# Minibinder mutations against a SlyX homolog

The target is the protein SlyX homolog from Idiomarinaceae.

Target sequence: MTDFPAESPQNNSYSVLEQRIVDLESQLAFQEDTISELNKLVTAQSQELHRIQKHLVLVAERLQQIPESQDQAAGDERPPHY

Starting binder sequence: SREILRILDSLAQAIAKSKSDLQEYKRIAEAGGGDAAGAIRALNDLLQKTDELADFVRELQALA

Predicted starting complex, target first:
Amino acid sequence: MTDFPAESPQNNSYSVLEQRIVDLESQLAFQEDTISELNKLVTAQSQELHRIQKHLVLVAERLQQIPESQDQAAGDERPPHY
Amino acid sequence: SREILRILDSLAQAIAKSKSDLQEYKRIAEAGGGDAAGAIRALNDLLQKTDELADFVRELQALA
Repeated sequence: MTDFPAESPQNNSYSVLEQRIVDLESQLAFQEDTISELNKLVTAQSQELHRIQKHLVLVAERLQQIPESQDQAAGDERPPHY
Repeated sequence: SREILRILDSLAQAIAKSKSDLQEYKRIAEAGGGDAAGAIRALNDLLQKTDELADFVRELQALA
């Protein structure tokens, strides 16, 4: 703990600061990668939910427009029912 | 009719799978630290949409 300049507190302080910078850069890169991956996943799920919603709207429109008496027989070959 | 009920059931399953996937993505975002707050908000909005779509399916199933 004497006067070795290469092992002095000043040289150790620069090494600690270098290590802190490396750690911060690694943390930043990890956070950027995590955010990028989450953005891709959110986009994919948003597109899937929009597709599902469009299909549900079409089903709702078909239910409101389907005549209740005509499609139960499943055929077009028949004359009107009475 | 049975065709419409089958379509609605298939859509309900797709919504449930999407909800399960979004819940997993939310856990990943929460583990990623403080800079994921925007992604967490977007995931919460999509989870709410899955609940709304599931309710919509239930309403249509009752009409069919």

All structures and outcomes here are computed predictions, and none has been confirmed by experiment.

## K49→Y

K49, on the binder's second helix, rests against target L49 and hydrogen-bonds to target H50 and Q53. What happens when it becomes tyrosine?

Prediction: Predicted affinity increases greatly, and this candidate becomes the template, the design on which further mutations are made. Y49 still touches target L49 but makes neither hydrogen bond. Binder D21 gains a hydrogen bond to target Q45, while binder L46 leaves target L49. A ring may cover this surface better than a flexible lysine, though the contacts alone do not explain so large a gain.

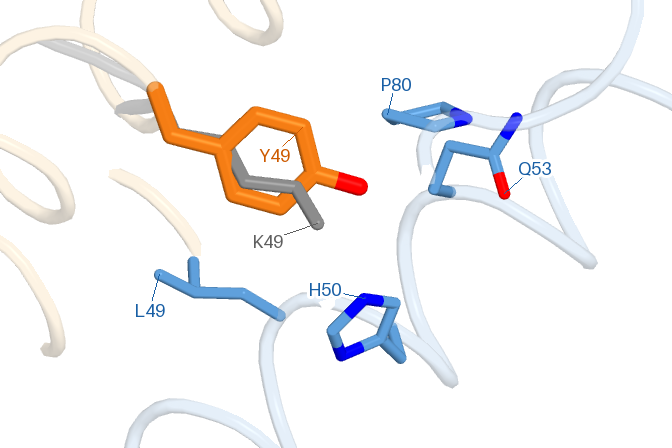
K49→Y near target L49, H50, Q53 and P80, with the old binder laid onto the new pose, the old side chain gray, the new one orange and target residues blue. Throughout, dashed lines are the polar contacts of just the one model drawn; only those that persist from model to model count as bonds in the text.

## L8→Y, S18→A and I28→V

Along the binder's first helix, L8 touches target V59, S18 hydrogen-bonds to target Q45 and touches L49, and I28 meets target L38. What comes of enlarging the first and trimming the other two?

Prediction: The candidate is predicted to bind far worse, and the template stays. No reliable bound arrangement emerges, so crowding at position 8, the missing serine hydroxyl and valine's shorter reach are only possible causes.

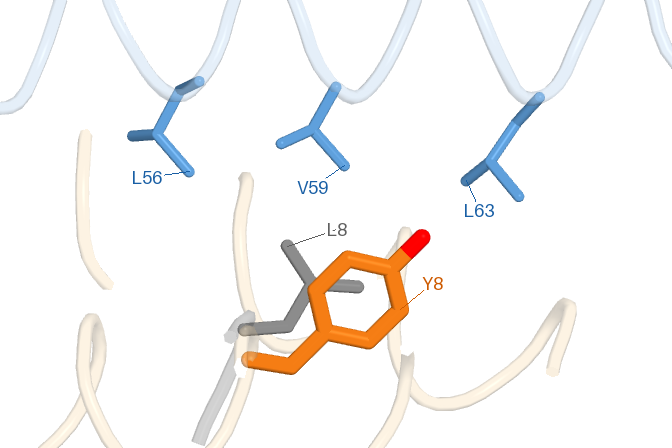
L8→Y beside target L56, V59 and L63.

## I4→K, Y25→L and Y49→Q

Binder I4 lies against target R62 and L63, Y25 against target L41 and Q45, and Y49 against target L49. How does the design fare with a charge at position 4 and both rings replaced?

Prediction: The modelled interaction gets much weaker. K4 and Q49 keep the same partners, while L25 touches target L38 and L41 but not Q45. Some contacts form elsewhere, but binder L11, D21 and I28 lose target I52, Q45 and L38, respectively. Removing the rings may be costly, although no mutation is isolated.

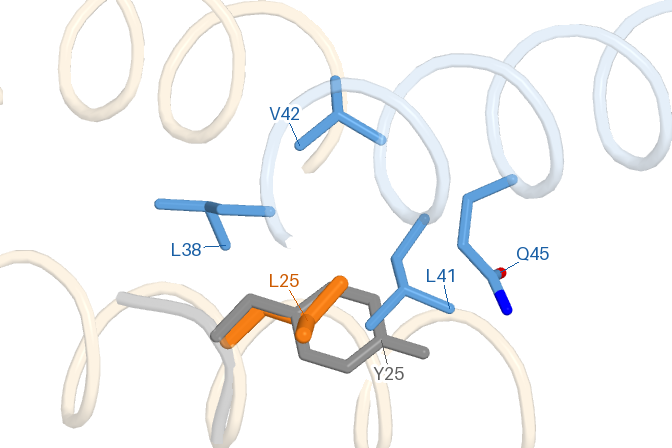
Y25→L among target L38, L41, V42 and Q45.

## Y25→Q

The ring of binder Y25 spans target L41 and Q45. What does glutamine do here as the only mutation?

Prediction: This is a far poorer predicted binder, with no dependable placement on the target. The likely reason is that a flexible, polar amide cannot replace the broad surface that tyrosine lays against the target helix.

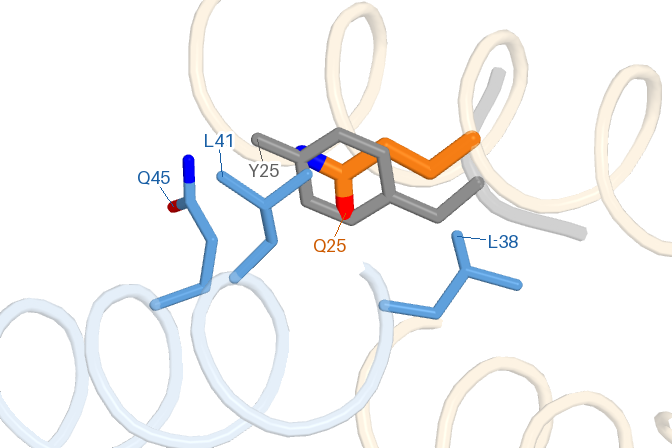
Y25→Q with target L38, L41 and Q45.

## A14→I

A14, on the binder's first helix, touches target I52 with its methyl group. What follows from a larger hydrophobic side chain?

Prediction: Predicted affinity decreases, so alanine stays. I14 still touches target I52, but binder L11 loses target H55, and binder Y25 trades target Q45 for L38. The branched bulk may nudge the helix out of its earlier fit.

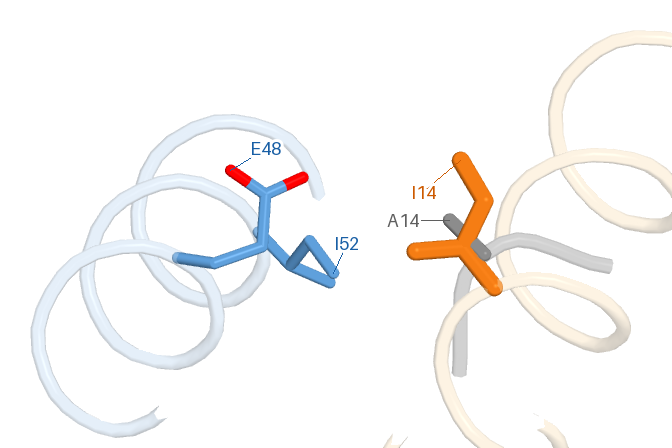
A14→I next to target E48 and I52.

## V57→L

Binder V57 sits on the second helix against target L56. Does leucine's extra carbon matter?

Prediction: Predicted binding is about the same, and the template keeps valine. L57 meets the same target leucine, while binder L46 regains target L49 and binder D21 loses its hydrogen bond to target Q45. Either aliphatic side chain seems to fit.

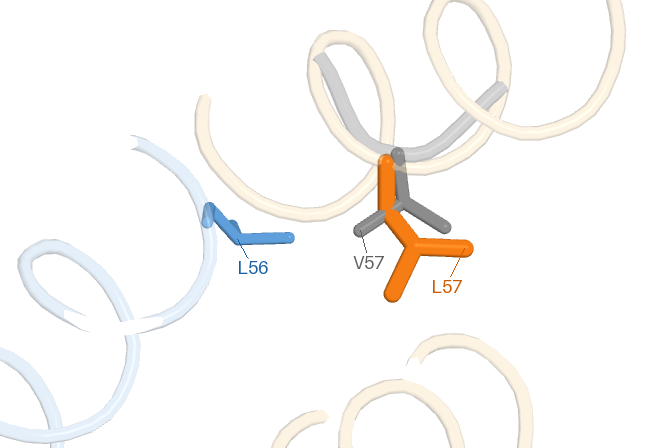
V57→L beside target L56.

## L22→T, Y49→N and F56→V

Binder L22, Y49 and F56 contact target Q45, L49 and L56, respectively. What if all three shrink, with the first two becoming small polar residues?

Prediction: Together, the mutations are predicted to impair binding severely. The binder's position becomes too uncertain to assign contacts. Loss of nonpolar surface on both helices is a plausible cause, but each mutation's share is unknown.

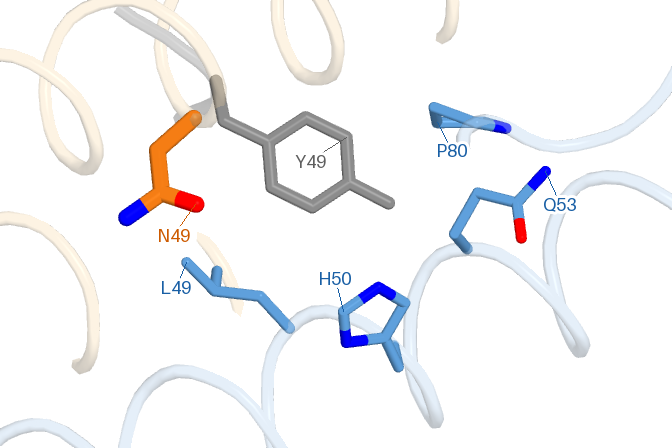
Y49→N near target L49, H50, Q53 and P80, with the candidate laid onto the earlier design's pose.

## L8→F, A14→G and L43→K

Binder L8 touches target V59, A14 touches target I52, and L43 touches target V42. How do a ring, a glycine and a lysine suit these hydrophobic sites?

Prediction: Predicted affinity decreases sharply, and no trustworthy complex forms. Glycine tends to loosen helices, lysine brings charge to a nonpolar partner, and phenylalanine needs more room. Any of these could contribute.

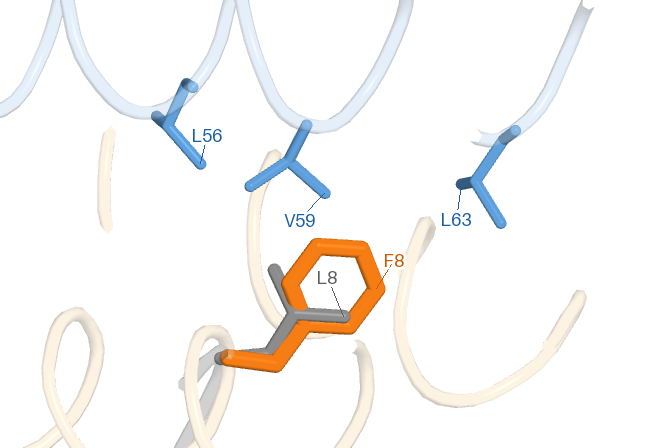
L8→F with target L56, V59 and L63.

## L11→Q

L11, on the binder's first helix, nestles among target I52, H55 and L56. What is the effect of a polar side chain of similar size?

Prediction: The modelled interaction is essentially unchanged, and leucine is retained. Q11 keeps only target L56, which binder L53 no longer touches. The thinner contacts do not explain why the mutation is tolerated.

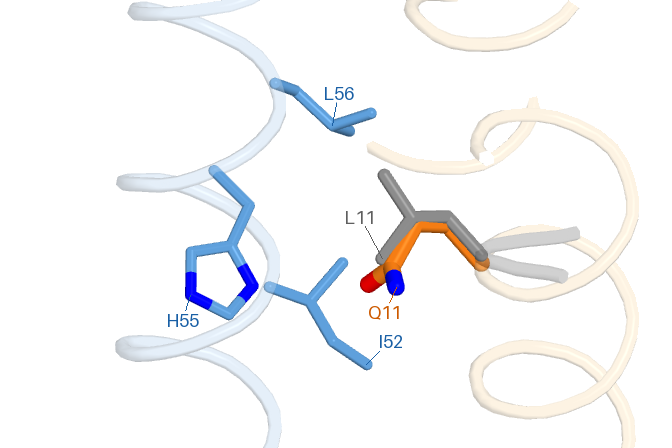
L11→Q among target I52, H55 and L56.

## G32→I

G32, at the end of the binder's first helix, has no consistent contact with the target. What happens when it gains an isoleucine side chain?

Prediction: The candidate is predicted to bind better and becomes the template, carrying I32 along with Y49. I32 reaches target T34 and I35, probably extending the hydrophobic interface along the target helix. Elsewhere, binder L46 picks up target V42, and Y49 gains a hydrogen bond to target Q53.

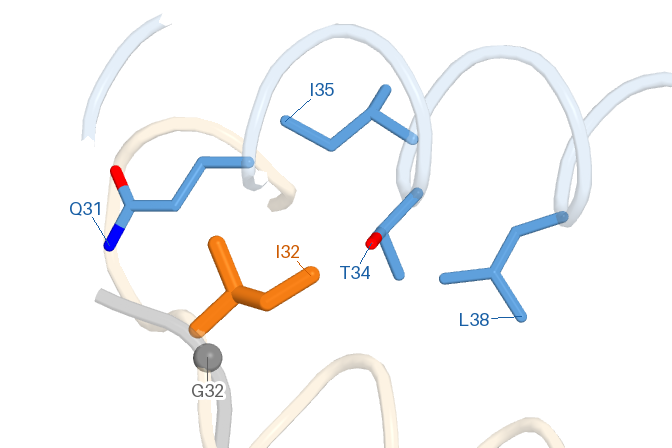
G32→I near target Q31, T34, I35 and L38.

## Y25→V, L46→I and F56→Y

In this template, binder Y25 covers target L38, L41 and Q45, L46 meets target V42, S46 and L49, and F56 touches target L56. What do two beta-branched residues and a hydroxyl at position 56 bring?

Prediction: The result is a much poorer predicted binder whose placement is unresolved. Losing the ring at position 25 is a reasonable suspect given Y25→Q, though the other mutations may add to the damage.

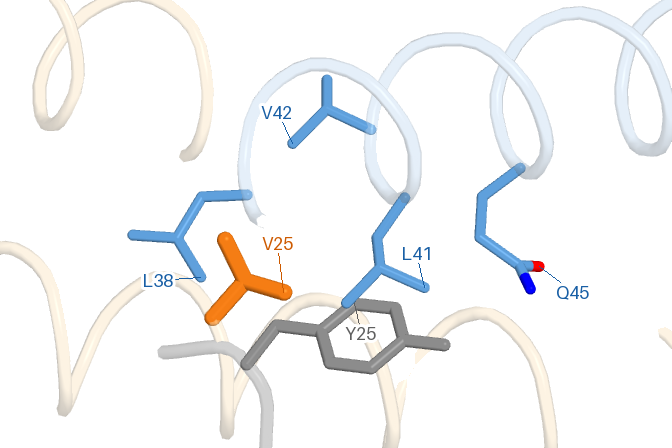
Y25→V with target L38, L41, V42 and Q45.

## L63→N

Near the binder's C terminus, L63 only grazes a target leucine that is also numbered 63. Does a polar asparagine make a difference?

Prediction: Predicted affinity holds about level, and the template is unchanged. N63 makes the same glancing contact, suggesting that this position is too peripheral for its chemistry to count for much.

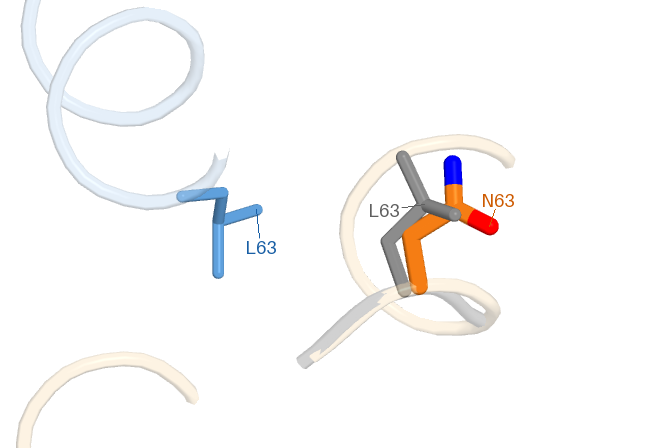
Binder L63→N beside target L63.

## L8→Y, L60→Y and A64→H

Binder L8 touches target V59, L60 fits among target L56, V59, A60 and L63, and the terminal A64 brushes target L63. How does this end of the interface respond to three rings?

Prediction: The modelled interaction gets far weaker. Y8 reaches target L56 as well as V59, but Y60 retains only target L63, and H64 has no stable partner. Binder L11 also loses target I52. The tyrosines may be too bulky for a patch where leucines interlock, though their effects cannot be separated.

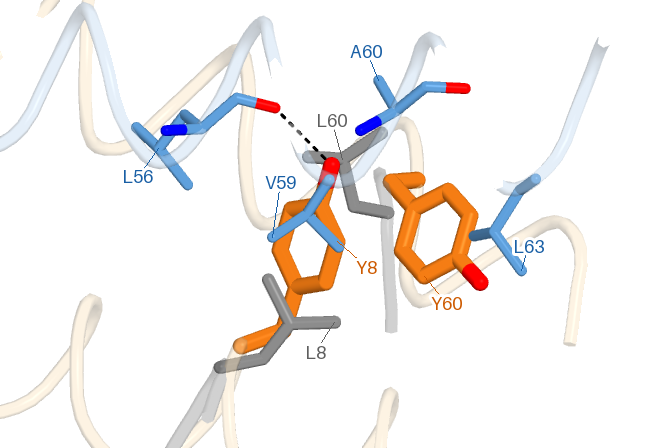
L60→Y and L8→Y against target L56, V59, A60 and L63.

## A39→T, L43→I and Y49→W

On the binder's second helix, A39 skims target N39 and L43 touches target V42. Y49 now lies against target L49, H50 and Q53, hydrogen-bonding to the latter two. What comes of adding a hydroxyl, moving a branch and enlarging the ring?

Prediction: The combination is predicted to improve binding, and all three mutations enter the template. T39 hydrogen-bonds to target N39, and I43 keeps target V42. W49 touches the same residues as tyrosine, retains the hydrogen bond to Q53 and also reaches R78 in a target loop. The new polar contact and the broader ring may both help, but neither is tested alone.

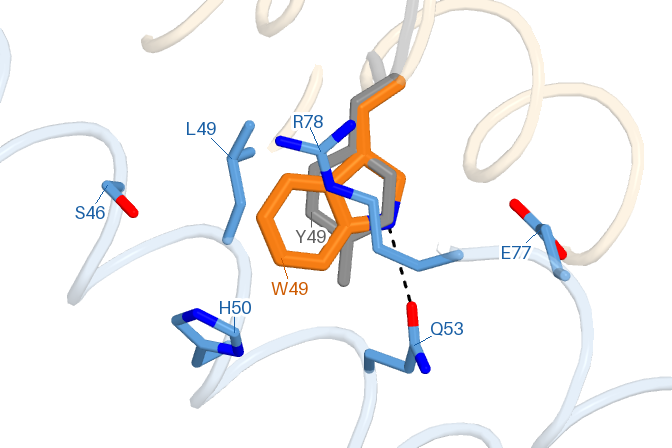
Y49→W near target S46, L49, H50, Q53, E77 and R78, with the old binder laid onto the new pose.

## L46→N

Binder L46 lies mid-interface, against target V42, Q45, S46 and L49. What happens with asparagine in its place?

Prediction: The candidate is predicted to bind about as well, and leucine stays. N46 keeps target L49 and hydrogen-bonds to target S46. On this partly polar surface, that bond may offset the lost packing.

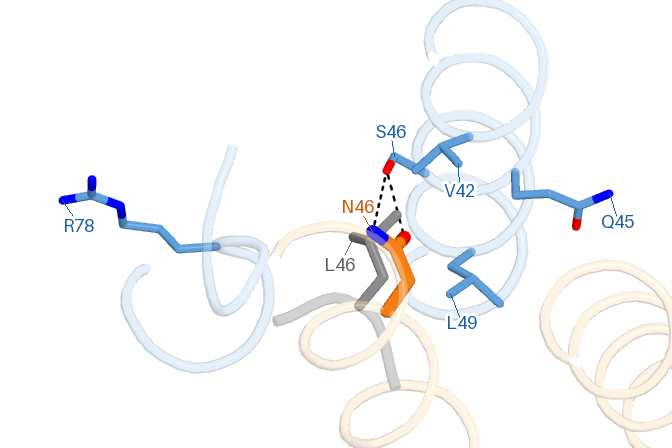
L46→N among target V42, Q45, S46, L49 and R78.

## E52→K

E52, on the binder's second helix, makes marginal contact with E77 of the target, another acidic residue. What does reversing the binder residue's charge do?

Prediction: Modelled binding scarcely changes, so the mutation is not carried forward. K52 finds no lasting partner, and binder W49 loses target R78. The opposite charges may be too mobile or exposed to form a useful salt bridge.

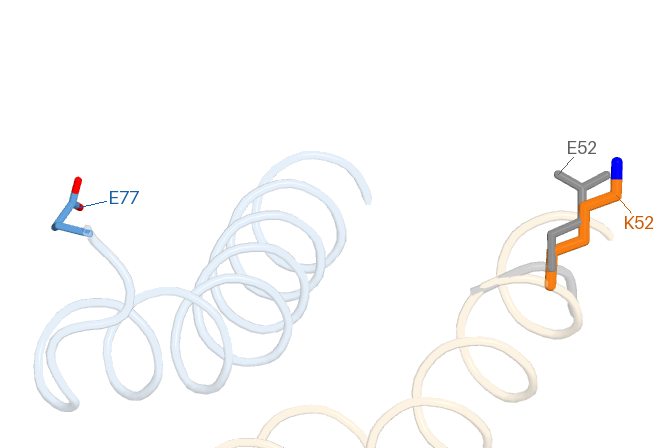
E52→K near target E77.

## I15→T, D21→N and D35→P

Binder I15 rests on target I52, D21 hydrogen-bonds to target Q45, and D35, in the loop between the binder's helices, lightly touches target I35. What results from a smaller residue at position 15 and two fewer negative charges?

Prediction: This is a comparable predicted binder, and the template stands. T15 only grazes target I52, N21 touches target Q45 without the hydrogen bond, and P35 brushes target Q31 and I35. Binder L53 gains contact with target I52, perhaps making up for the smaller threonine.

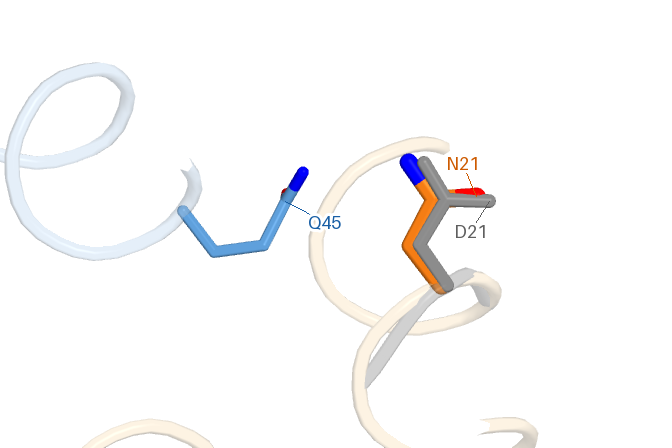
D21→N beside target Q45.

## L22→F, Y25→A and L53→K

Binder L22 meets target Q45, Y25 covers target L38, L41 and Q45, and L53 sits among target L49, Q53 and L56. What if the ring moves from position 25 to 22 and position 53 takes a charge?

Prediction: Predicted affinity decreases steeply. F22 adds target L49, but A25 hardly reaches target L38 and L41. K53 hydrogen-bonds to target Q53 while giving up both leucines. Binder L46 loses target L49, and W49 loses target R78 and its bond to Q53. The lost packing probably outweighs the new contacts, though no single mutation can be blamed.

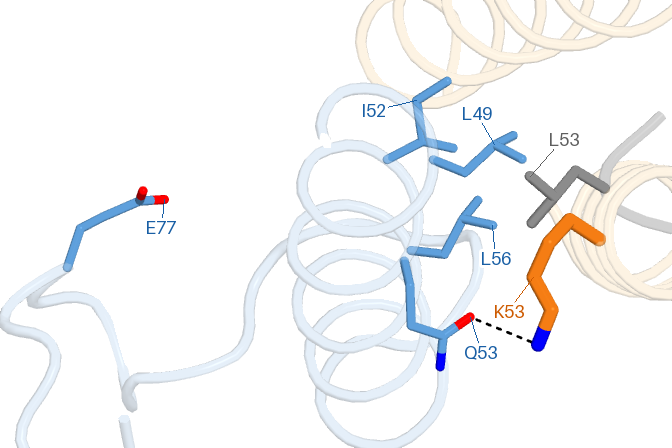
L53→K among target L49, I52, Q53, L56 and E77.

## The resulting design

The best design overall carries G32→I, A39→T, L43→I and K49→W, the last by way of tyrosine. It is predicted to bind far better than the starting binder, with a confidently modelled interface.

Final binder sequence: SREILRILDSLAQAIAKSKSDLQEYKRIAEAIGGDAAGTIRAINDLLQWTDELADFVRELQALA

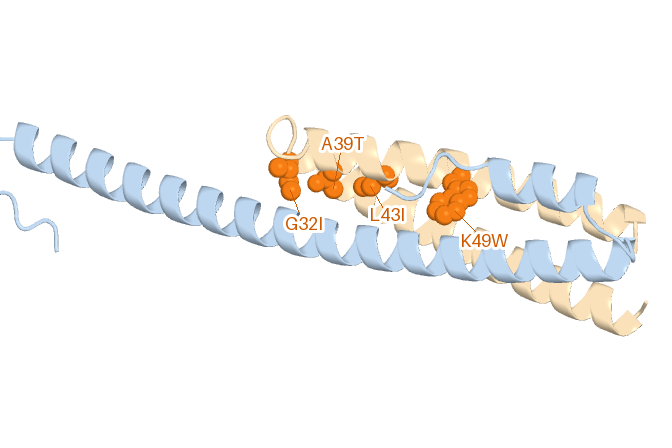
The whole final complex, with the target pale blue, the binder pale orange and side chains that differ from the start as orange spheres.

## What this target wants from a binder

The predictions favor two helices that cover the target's long hydrophobic stripe from I35 to L63, with aromatic residues at binder positions 25 and 49. Y25 lies over target L38, L41 and Q45, and every candidate lacking it is predicted to bind far worse. At position 49, facing target L49, H50 and Q53, tyrosine is strongly favored over lysine, and tryptophan belongs to the best combination.

Around these rings, the favored design is mostly aliphatic. Binder I32 extends the interface to target T34 and I35, I43 covers target V42, and L8, L53 and L60 line the target from L49 to L63. Small alanine suits position 14 better than isoleucine. Polar side chains fit where they have polar partners, as binder S18 and D21 do with target Q45, and T39 does with target N39.

Modelled binding tolerates the single mutations at binder positions 11, 46, 52, 57 and 63, so a contact is not always a requirement. The clearest thing to avoid is removing the ring at position 25. The predictions also disfavor rings at 8 and 60 and lysine at 43 or 53, although that evidence comes only from combined mutations.